Reading an antibody interface on the eggless Tudor domain

The target is the Tudor domain of the Drosophila melanogaster histone-lysine N-methyltransferase eggless: RLTIGTRVIAYFDGTTLSRGKDKGVVQSAFYPGIIAEPLKQANRYRYLIFYDDGYTQYVPHRDVRLVCQASEKV

The starting binder is an antibody Fv: VH: QVQLVQSGAEVKKPGASVKVSCKASGYTFTKLFMHWVRQAPGQGLEWMGRIIPIIGLTKYAPRLQDRVTMTRDTSTSTVYMELSSLRSEDTAVYYCARSDSGRSTLLYWGQGTTVTVSS VL: DVVMTQSPLSLPVTLGQPASISCKSSQSLLGSKRFTPLNWFQQRPGQSPRRLIYEVVPRSSGVPDRFSGSGSGTDFTLKISRVEAEDVGVYYCMQSLGGLYTFGQGTRLEIK

Folding the sequences together gives this model.
Amino acid sequence: RLTIGTRVIAYFDGTTLSRGKDKGVVQSAFYPGIIAEPLKQANRYRYLIFYDDGYTQYVPHRDVRLVCQASEKV
Amino acid sequence: QVQLVQSGAEVKKPGASVKVSCKASGYTFTKLFMHWVRQAPGQGLEWMGRIIPIIGLTKYAPRLQDRVTMTRDTSTSTVYMELSSLRSEDTAVYYCARSDSGRSTLLYWGQGTTVTVSS
Amino acid sequence: DVVMTQSPLSLPVTLGQPASISCKSSQSLLGSKRFTPLNWFQQRPGQSPRRLIYEVVPRSSGVPDRFSGSGSGTDFTLKISRVEAEDVGVYYCMQSLGGLYTFGQGTRLEIK
């Protein structure tokens, strides 16, 4: 289970948040973010994701991936 | 009943620092972002930056990044904005503003804190 | 560095008449998620700003339907169908693309 602050990519479902001119045309895809809430029964076992562009969403565990950066010079 | 209550007015001399607080209530403090926006007398709004309260991660406007520091205390649901090396042009009303649920925007605003920088 | 340019900067309007405020961005506001994070705020004299519109079109709760937003890409418009005395104030557009926010210069609406 991933912990708060973990760097991830997560599947954003644009259809659940779209309004106005965005309705029906938004993109659903994987985007970078961080874990803001762990899996628990109260959130129906979905991570809260804080995306880098300021959008947020609860995302099912299977739709979240760890980011493994190729950073050899750490 | 979301409320953002800011600390009181401040008068400072050039070169000093000021720290403004914003106490949040009516929502889960760690689920949303907090921003700071200022407004010089008779002028427009200027975004200063934001903090992500759950982890303390900040992003600042490039013009201010060398002088502004934002922090938070999750135990008191309070965010802080500190501006250093004050100049007369930093005289402004300083607002905290909270994000909207799920979106990159500003929804709730504090009452504002007047900071006056005078010699 | 997205620059938001409003016009006009001063807008005298007769009570009951329509008003229109333009906001132009220096680059497209269509984000990678295909949302357009363009917002409108109203600041009445002596008050904190209040959000009217987010994502170009939707009104915030409690905002009268005489306020409407439109536009796409770089060109956006706020309209007030019939100006009332309580609409006096300064109106700002704001972009929030990529989590880095900028405001337009503001448009001062007055009753003439």
């Amino acid at each position: 289970r991933l912990t708060i602050g973990t760097r991830v990519i997560a599947y954003f479902d644009g259809t659940t948040l779209s309004r106005g001119k965005d309705k029906g045309v938004v993109q659903s895809a994987f985007y970078p973010g961080i874990i803001a809430e762990p899996l628990k029964q109260a959130n129906r076992y979905r991570y809260l994701i804080f995306y880098d562009d300021g959008y947020t969403q609860y995302v099912p565990h299977r739709d979240v991936r760890l980011v493994c950066q190729a950073s050899e010079k750490v | 009943q979301v409320q953002l209550v800011q600390s009181g007015a401040e008068v400072k001399k050039p070169g000093a620092s000021v720290k403004v607080s914003c106490k949040a209530s009516g929502y889960t403090f760690t689920k949303l972002f907090m921003h700071w926006v200022r407004q010089a007398p008779g002028q427009g709004l200027e975004w200063m930056g934001r903090i992500i309260p759950i982890i303390g991660l900040t992003k600042y406007a490039p013009r201010l990044q060398d002088r502004v520091t934002m922090t938070r205390d999750t135990s008191t649901s309070t965010v802080y904005m500190e501006l250093s090396s004050l100049r007369s042009e930093d005289t402004a009303v300083y607002y905290c503003a909270r994000s909207d649920s799920g979106r990159s925007t500003l929804l709730y605003w504090g009452q504002g804190t007047t900071v006056t920088v005078s010699s | 560095d997205v620059v938001m340019t409003q016009s006009p900067l001063s807008l005298p309007v007769t009570l009951g008449q329509p008003a229109s405020i333009s906001c132009k961005s220096s680059q497209s506001l269509l984000g990678s998620k295909r949302f357009t994070p363009l917002n409108w705020f109203q600041q009445r004299p002596g008050q904190s700003p209040r959000r009217l519109i987010y994502e170009v079109v939707p009104r915030s709760s409690g905002v009268p339907d005489r306020f409407s937003g439109s536009g796409s890409g770089t060109d956006f418009t706020l309209k007030i169908s019939r100006v009332e005395a309580e609409d006096v104030g300064v109106y700002y557009c704001m972009q929030s693309l990529g989590g880095l926010y900028t405001f337009g210069q503001g448009t001062r609406l007055e009753i003439k």

Numbering is sequential along each chain. Binder residues are marked VH or VL, and unmarked residues belong to the target. All structures and outcomes here are computational predictions, and none has been measured.

On one side of the site, VL K33 sits among the aromatic residues F12, Y31, Y51 and Y55 and pairs with D53. CDR-H3 runs beside G54, Y55 and T56, while CDR-H2 covers a hydrophobic patch of I4, I34, A36 and F50. Each mutant is compared with the parent, the best design so far.

What happens with VL R34G, in CDR-L1?

Result: The mutant scores far below the parent. Arginine lies against V26 and Q27 in a target loop. With glycine the complex cannot be modelled reliably, so there are no new contacts to explain the drop.

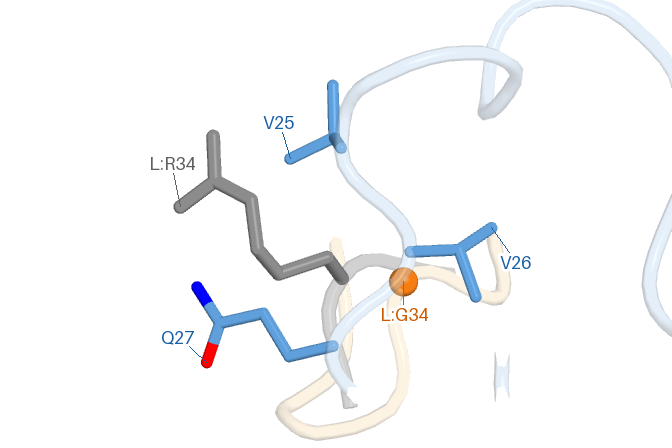
VL R34G beside V25, V26 and Q27, with the old side chain gray, the new one orange and the target's residues blue. Each close-up shows one of several predicted models, with close polar atoms joined by dashes; the text counts only contacts that most of the models share.

How does VH S104P in CDR-H3 fare together with VL P58N in CDR-L2?

Result: The pair is predicted to boost binding, and this mutant becomes the parent. Proline gives up serine's hydrogen bond to the D53 backbone but stays against G54 and Y55, while VL N58 keeps the contact with R19. Proline may steady its loop, though neither mutation can be credited alone.

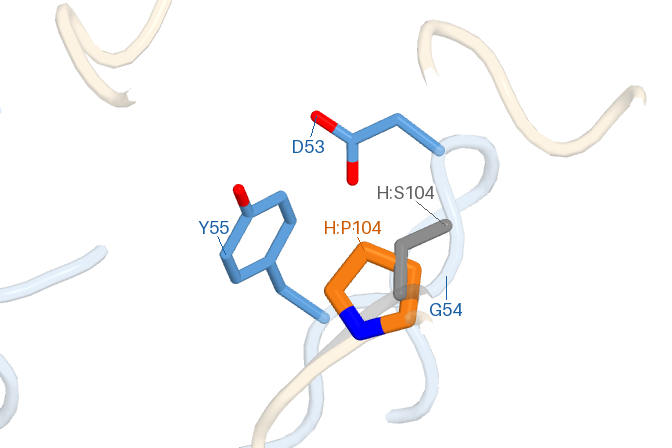
VH S104P with the target's D53, G54 and Y55.

What about VL R59Y, in CDR-L2?

Result: Predicted binding is about the same, and the parent stays. Neither side chain holds a steady target contact, which probably explains the tolerance.

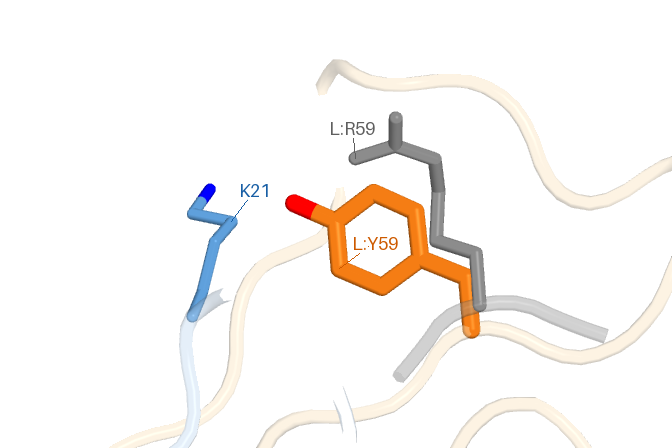
VL R59Y, shown with K21 of the target.

What does VH K31N do in CDR-H1?

Result: The modelled interaction gets weaker. Lysine forms a salt bridge with E37 and a hydrogen bond to Y58, whereas asparagine hydrogen-bonds to E37 and touches L48. The acidic E37 seems to favor a long, positive partner.

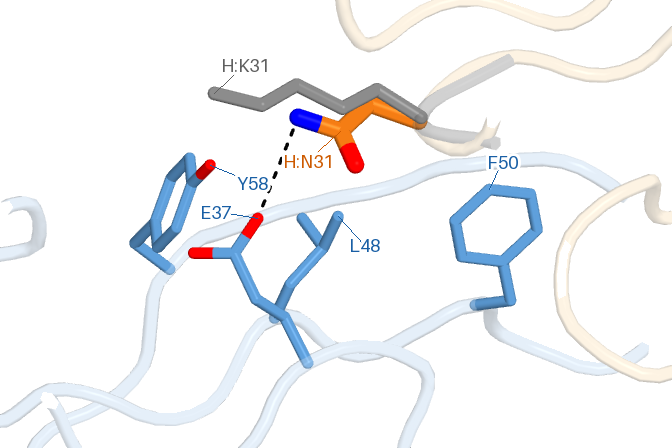
VH K31N with E37, L48, F50 and Y58.

How do VL N58S in CDR-L2 and VL G98N in CDR-L3 fare together?

Result: The mutant scores about level with the parent and is set aside. Serine only grazes R19, where asparagine rested, and VL N98 is as marginal to D53 as glycine was.

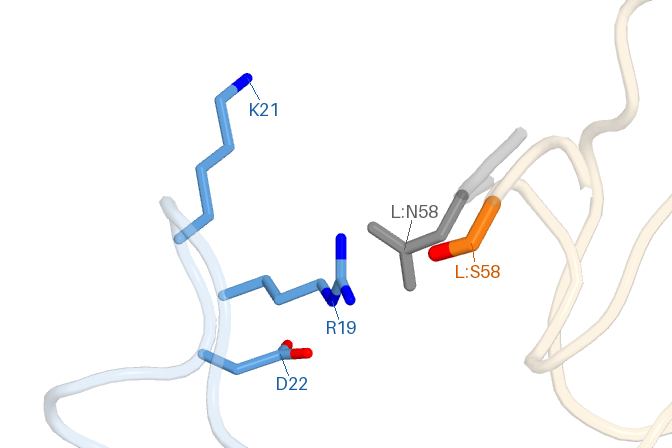
VL N58S and the target's R19, K21 and D22.

What follows from pairing VH K31V in CDR-H1 with VL K33Q in CDR-L1?

Result: This is expected to be a far weaker binder, with no dependable model of the complex. Both lysines formed salt bridges, to E37 and D53 respectively, and both replacements are neutral. Lost charge pairing is a plausible cause, but the two effects cannot be separated.

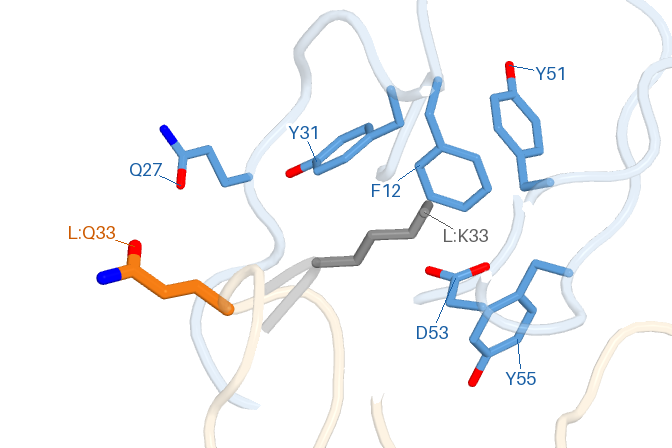
VL K33Q with F12, Q27, Y31, Y51, D53 and Y55.

What about VL K33Y?

Result: The prediction hardly moves, and lysine stays. Tyrosine still meets F12, Y31 and Y55, loses Y51, and replaces the D53 salt bridge with a hydrogen bond. Gains elsewhere, including VL F35 against S18 and D22, may compensate.

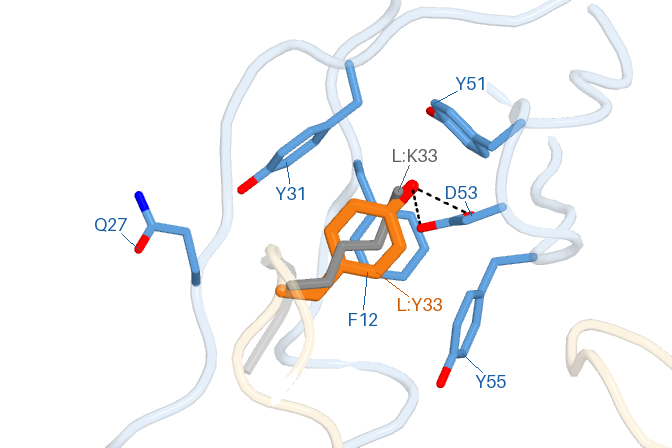
VL K33Y among F12, Q27, Y31, Y51, D53 and Y55.

What does VH I54V do in CDR-H2?

Result: The mutant is predicted to bind better and becomes the parent. Isoleucine touched only I4 in the previous parent, while valine reaches both I4 and A36. The smaller branched side chain may settle more closely into this hydrophobic patch.

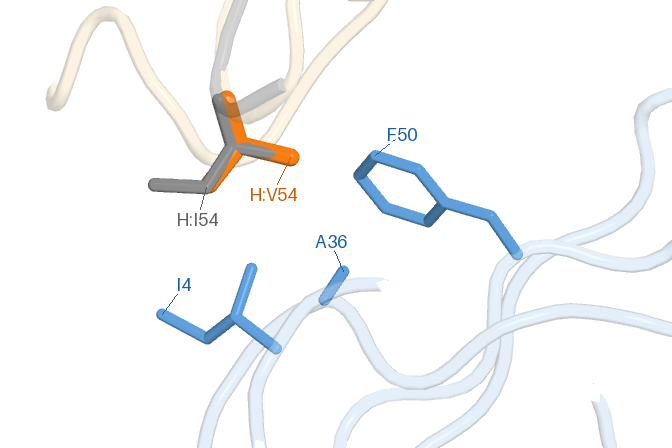
VH I54V with the target's I4, A36 and F50.

How does VH I52W in CDR-H2 fare with VL P37V in CDR-L1?

Result: The modelled interaction gets much weaker. Tryptophan adds I34, I35 and A36 to isoleucine's F50 contact, but VH F33 loses T56 and VH V54 loses A36. The VL position only brushes Y55 either way. Crowding by the large ring is plausible, although removing the proline could also matter.

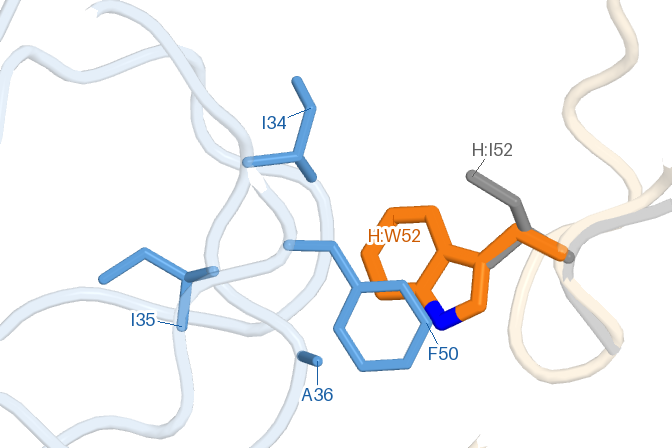
VH I52W beside I34, I35, A36 and F50.

What happens with VL S32G, in CDR-L1?

Result: It scores below the parent. The hydrogen bond to Y31 survives because it uses the binder's backbone, yet VH K31 loses its salt bridge with E37. Glycine may loosen the loop, but the local contacts do not explain the decline.

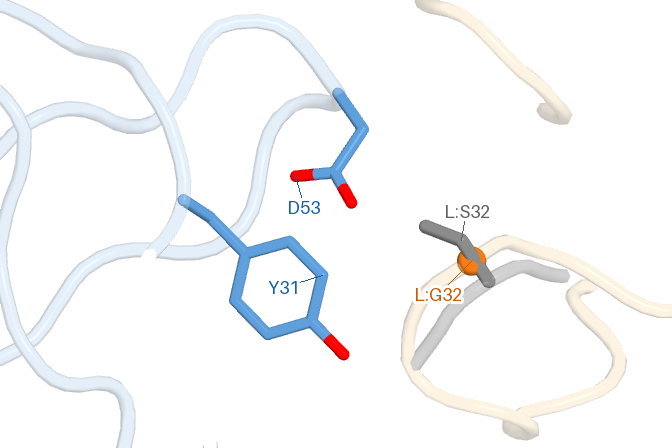
VL S32G, shown with Y31 and D53.

How does VL K33Y fare now that the parent carries VH V54?

Result: Here it is predicted to diminish binding. Tyrosine again loses Y51 and trades the D53 salt bridge for a hydrogen bond. This time VL F35 also loses F12, and VH R103 loses L17. The cost of tyrosine apparently depends on how its surroundings adjust.

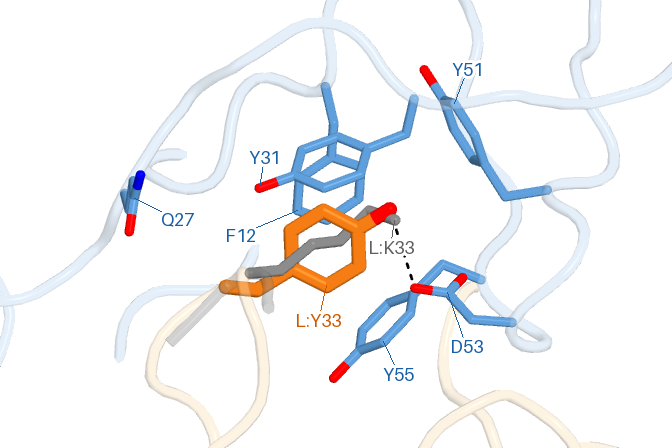
A close view of VL K33Y with F12, Q27, Y31, Y51, D53 and Y55.

What about VH R103W, in CDR-H3?

Result: Predicted binding is essentially unchanged, so arginine stays. Tryptophan drops the hydrogen bond to the L17 backbone, still leans on L17 and adds Y55. Extra packing may offset the lost bond.

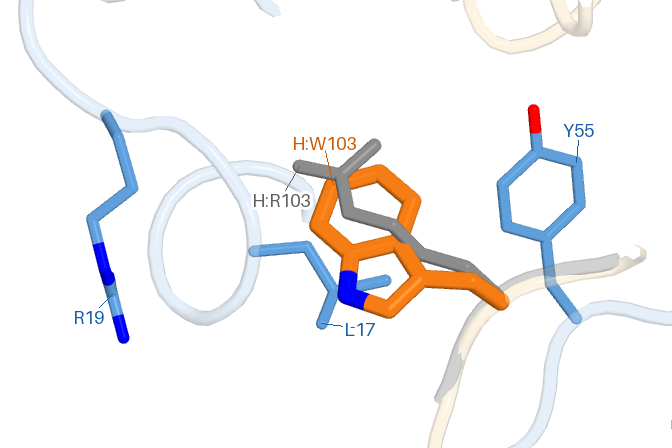
VH R103W and the target's L17, R19 and Y55.

What does VL N58K do in CDR-L2?

Result: It roughly ties with the parent and is not kept. Asparagine scarcely reaches R19 in this parent, while lysine forms a salt bridge with D22. A charge pair on a target loop may earn little if water competes for both partners.

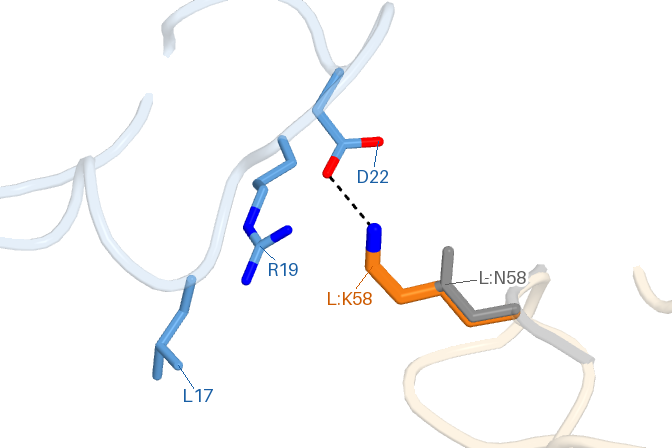
VL N58K with L17, R19 and D22.

What happens with VL K33R, in CDR-L1?

Result: The modelled interaction holds about steady, and the parent stays. Arginine keeps the aromatic neighbors and the D53 salt bridge, and its backbone bonds to that of Q27. The pocket appears to accept either cation, as aromatic faces often do.

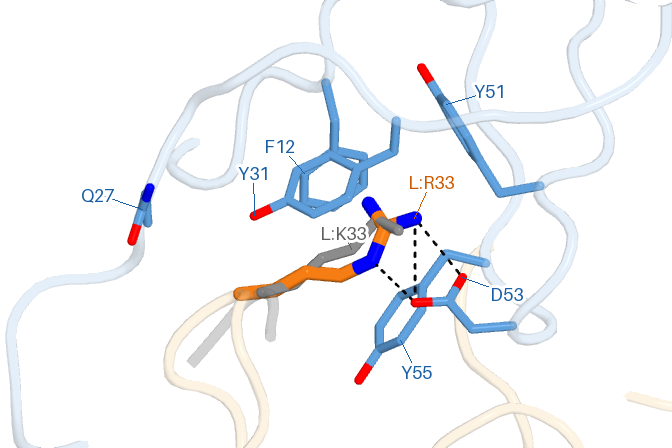
VL K33R among F12, Q27, Y31, Y51, D53 and Y55.

How does VL R34G fare on the current parent?

Result: It scores slightly above the parent and is carried forward. Arginine's packing had narrowed to Q27, and glycine merely skims G24 through Q27. Elsewhere, VH I55 gains G5 and VH K59 bonds to the D52 backbone. The same mutation was very costly in the starting design, so its effect seems to depend on the intervening mutations.

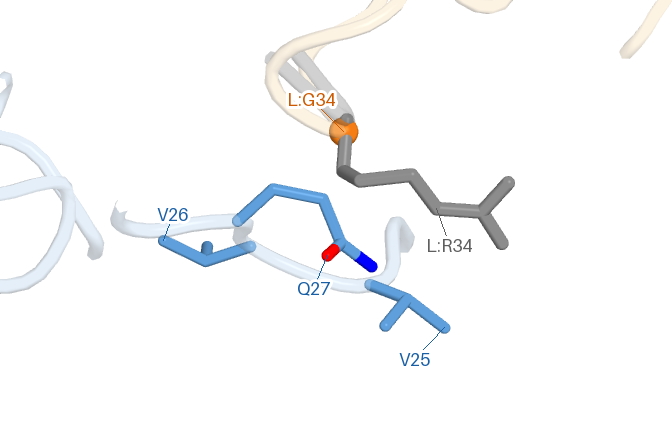
VL R34G with the target's V25, V26 and Q27.

What does VH P104H do in CDR-H3?

Result: The mutant is predicted to bind far worse. Histidine keeps G54 and Y55 and bonds to the D53 backbone, as serine did. However, VH F33 loses G54 and T56, and VH K31 loses its salt bridge. A bulkier residue here may displace CDR-H1.

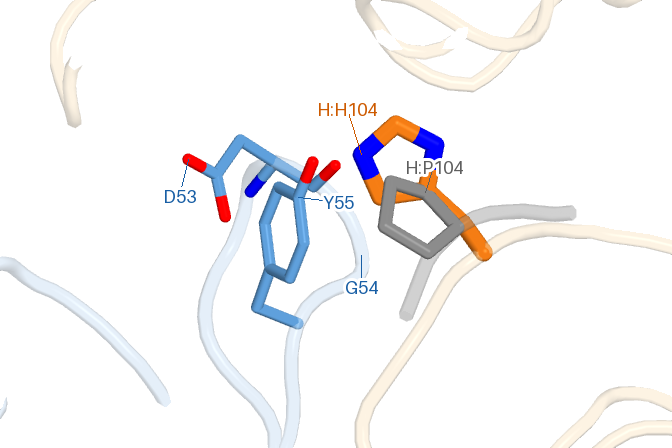
VH P104H beside D53, G54 and Y55.

What about VH V54L, in CDR-H2?

Result: A much weaker binder is expected. Leucine retains I4 and A36 and adds F50, but VH F33 comes away from G54 and T56, and VH K31 from L48. With valine ahead of both isoleucine and leucine, space here appears limited.

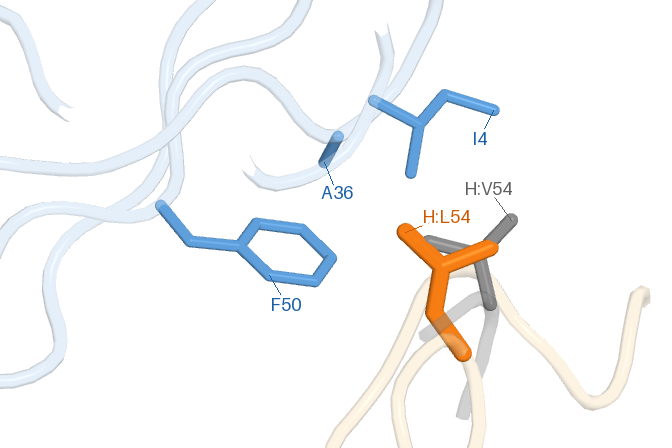
VH V54L, shown with I4, A36 and F50.

How do VH I55W in CDR-H2 and VL G99K in CDR-L3 fare together?

Result: The mutant scores below the parent. Isoleucine touched I4 and G5, whereas tryptophan spreads over I4, I34, I35, A36 and F50. Meanwhile VH V54 loses I4, and VH F33 loses G54 and T56. VL K99 hardly reaches D52. Bulk may again disturb the neighbors, though neither mutation is tested alone.

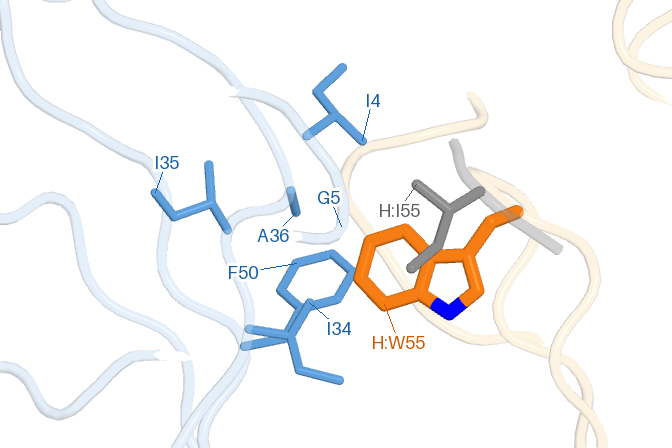
VH I55W with I4, G5, I34, I35, A36 and F50.

What follows from VH K59H in CDR-H2 with VL G98R in CDR-L3?

Result: The prediction is about even, and the parent stays. Histidine loses lysine's bond to the D52 backbone, while arginine, like glycine, remains at the fringe of D52 and D53. Either both mutations matter little or their effects cancel.

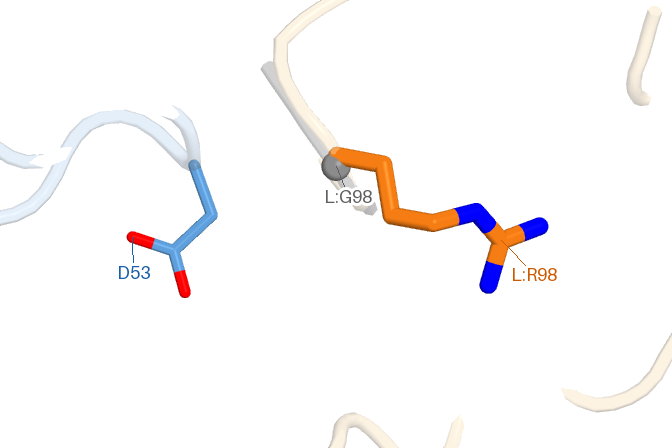
VL G98R and the target's D53.

The best design carries VH I54V, VH S104P, VL R34G and VL P58N. It scores far above the start, with a confidently predicted interface: VH: QVQLVQSGAEVKKPGASVKVSCKASGYTFTKLFMHWVRQAPGQGLEWMGRIIPVIGLTKYAPRLQDRVTMTRDTSTSTVYMELSSLRSEDTAVYYCARSDSGRPTLLYWGQGTTVTVSS VL: DVVMTQSPLSLPVTLGQPASISCKSSQSLLGSKGFTPLNWFQQRPGQSPRRLIYEVVNRSSGVPDRFSGSGSGTDFTLKISRVEAEDVGVYYCMQSLGGLYTFGQGTRLEIK

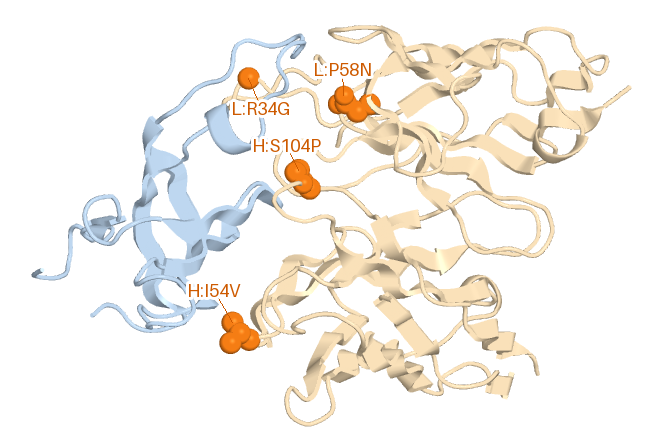
The final complex, with the target pale blue, the binder pale orange and side chains that differ from the start as orange spheres.

What, then, does this target want from a binder? The predictions favor lysine or arginine at VL 33, among the aromatic rings and paired with D53, and lysine at VH 31 beside E37 and Y58. They favor compact residues at VH 54 and VH 104, with valine and proline in the best design. Around these, VH F33 covers F50, G54 and T56, the VH G102 backbone bonds to T56, and VL F35 lies against F12, L17, V26 and Y55, although none of those three binder positions was varied.

The predictions argue against neutralizing the lysines at VH 31 and VL 33, against glycine at VL 32, and against added bulk at VH 54 or VH 104. Tryptophan at VH 52 or VH 55 is also suspect, on the evidence of paired mutations. These larger side chains gain contacts of their own while VH F33 loses some, so judge each mutation by what happens across the whole modelled interface.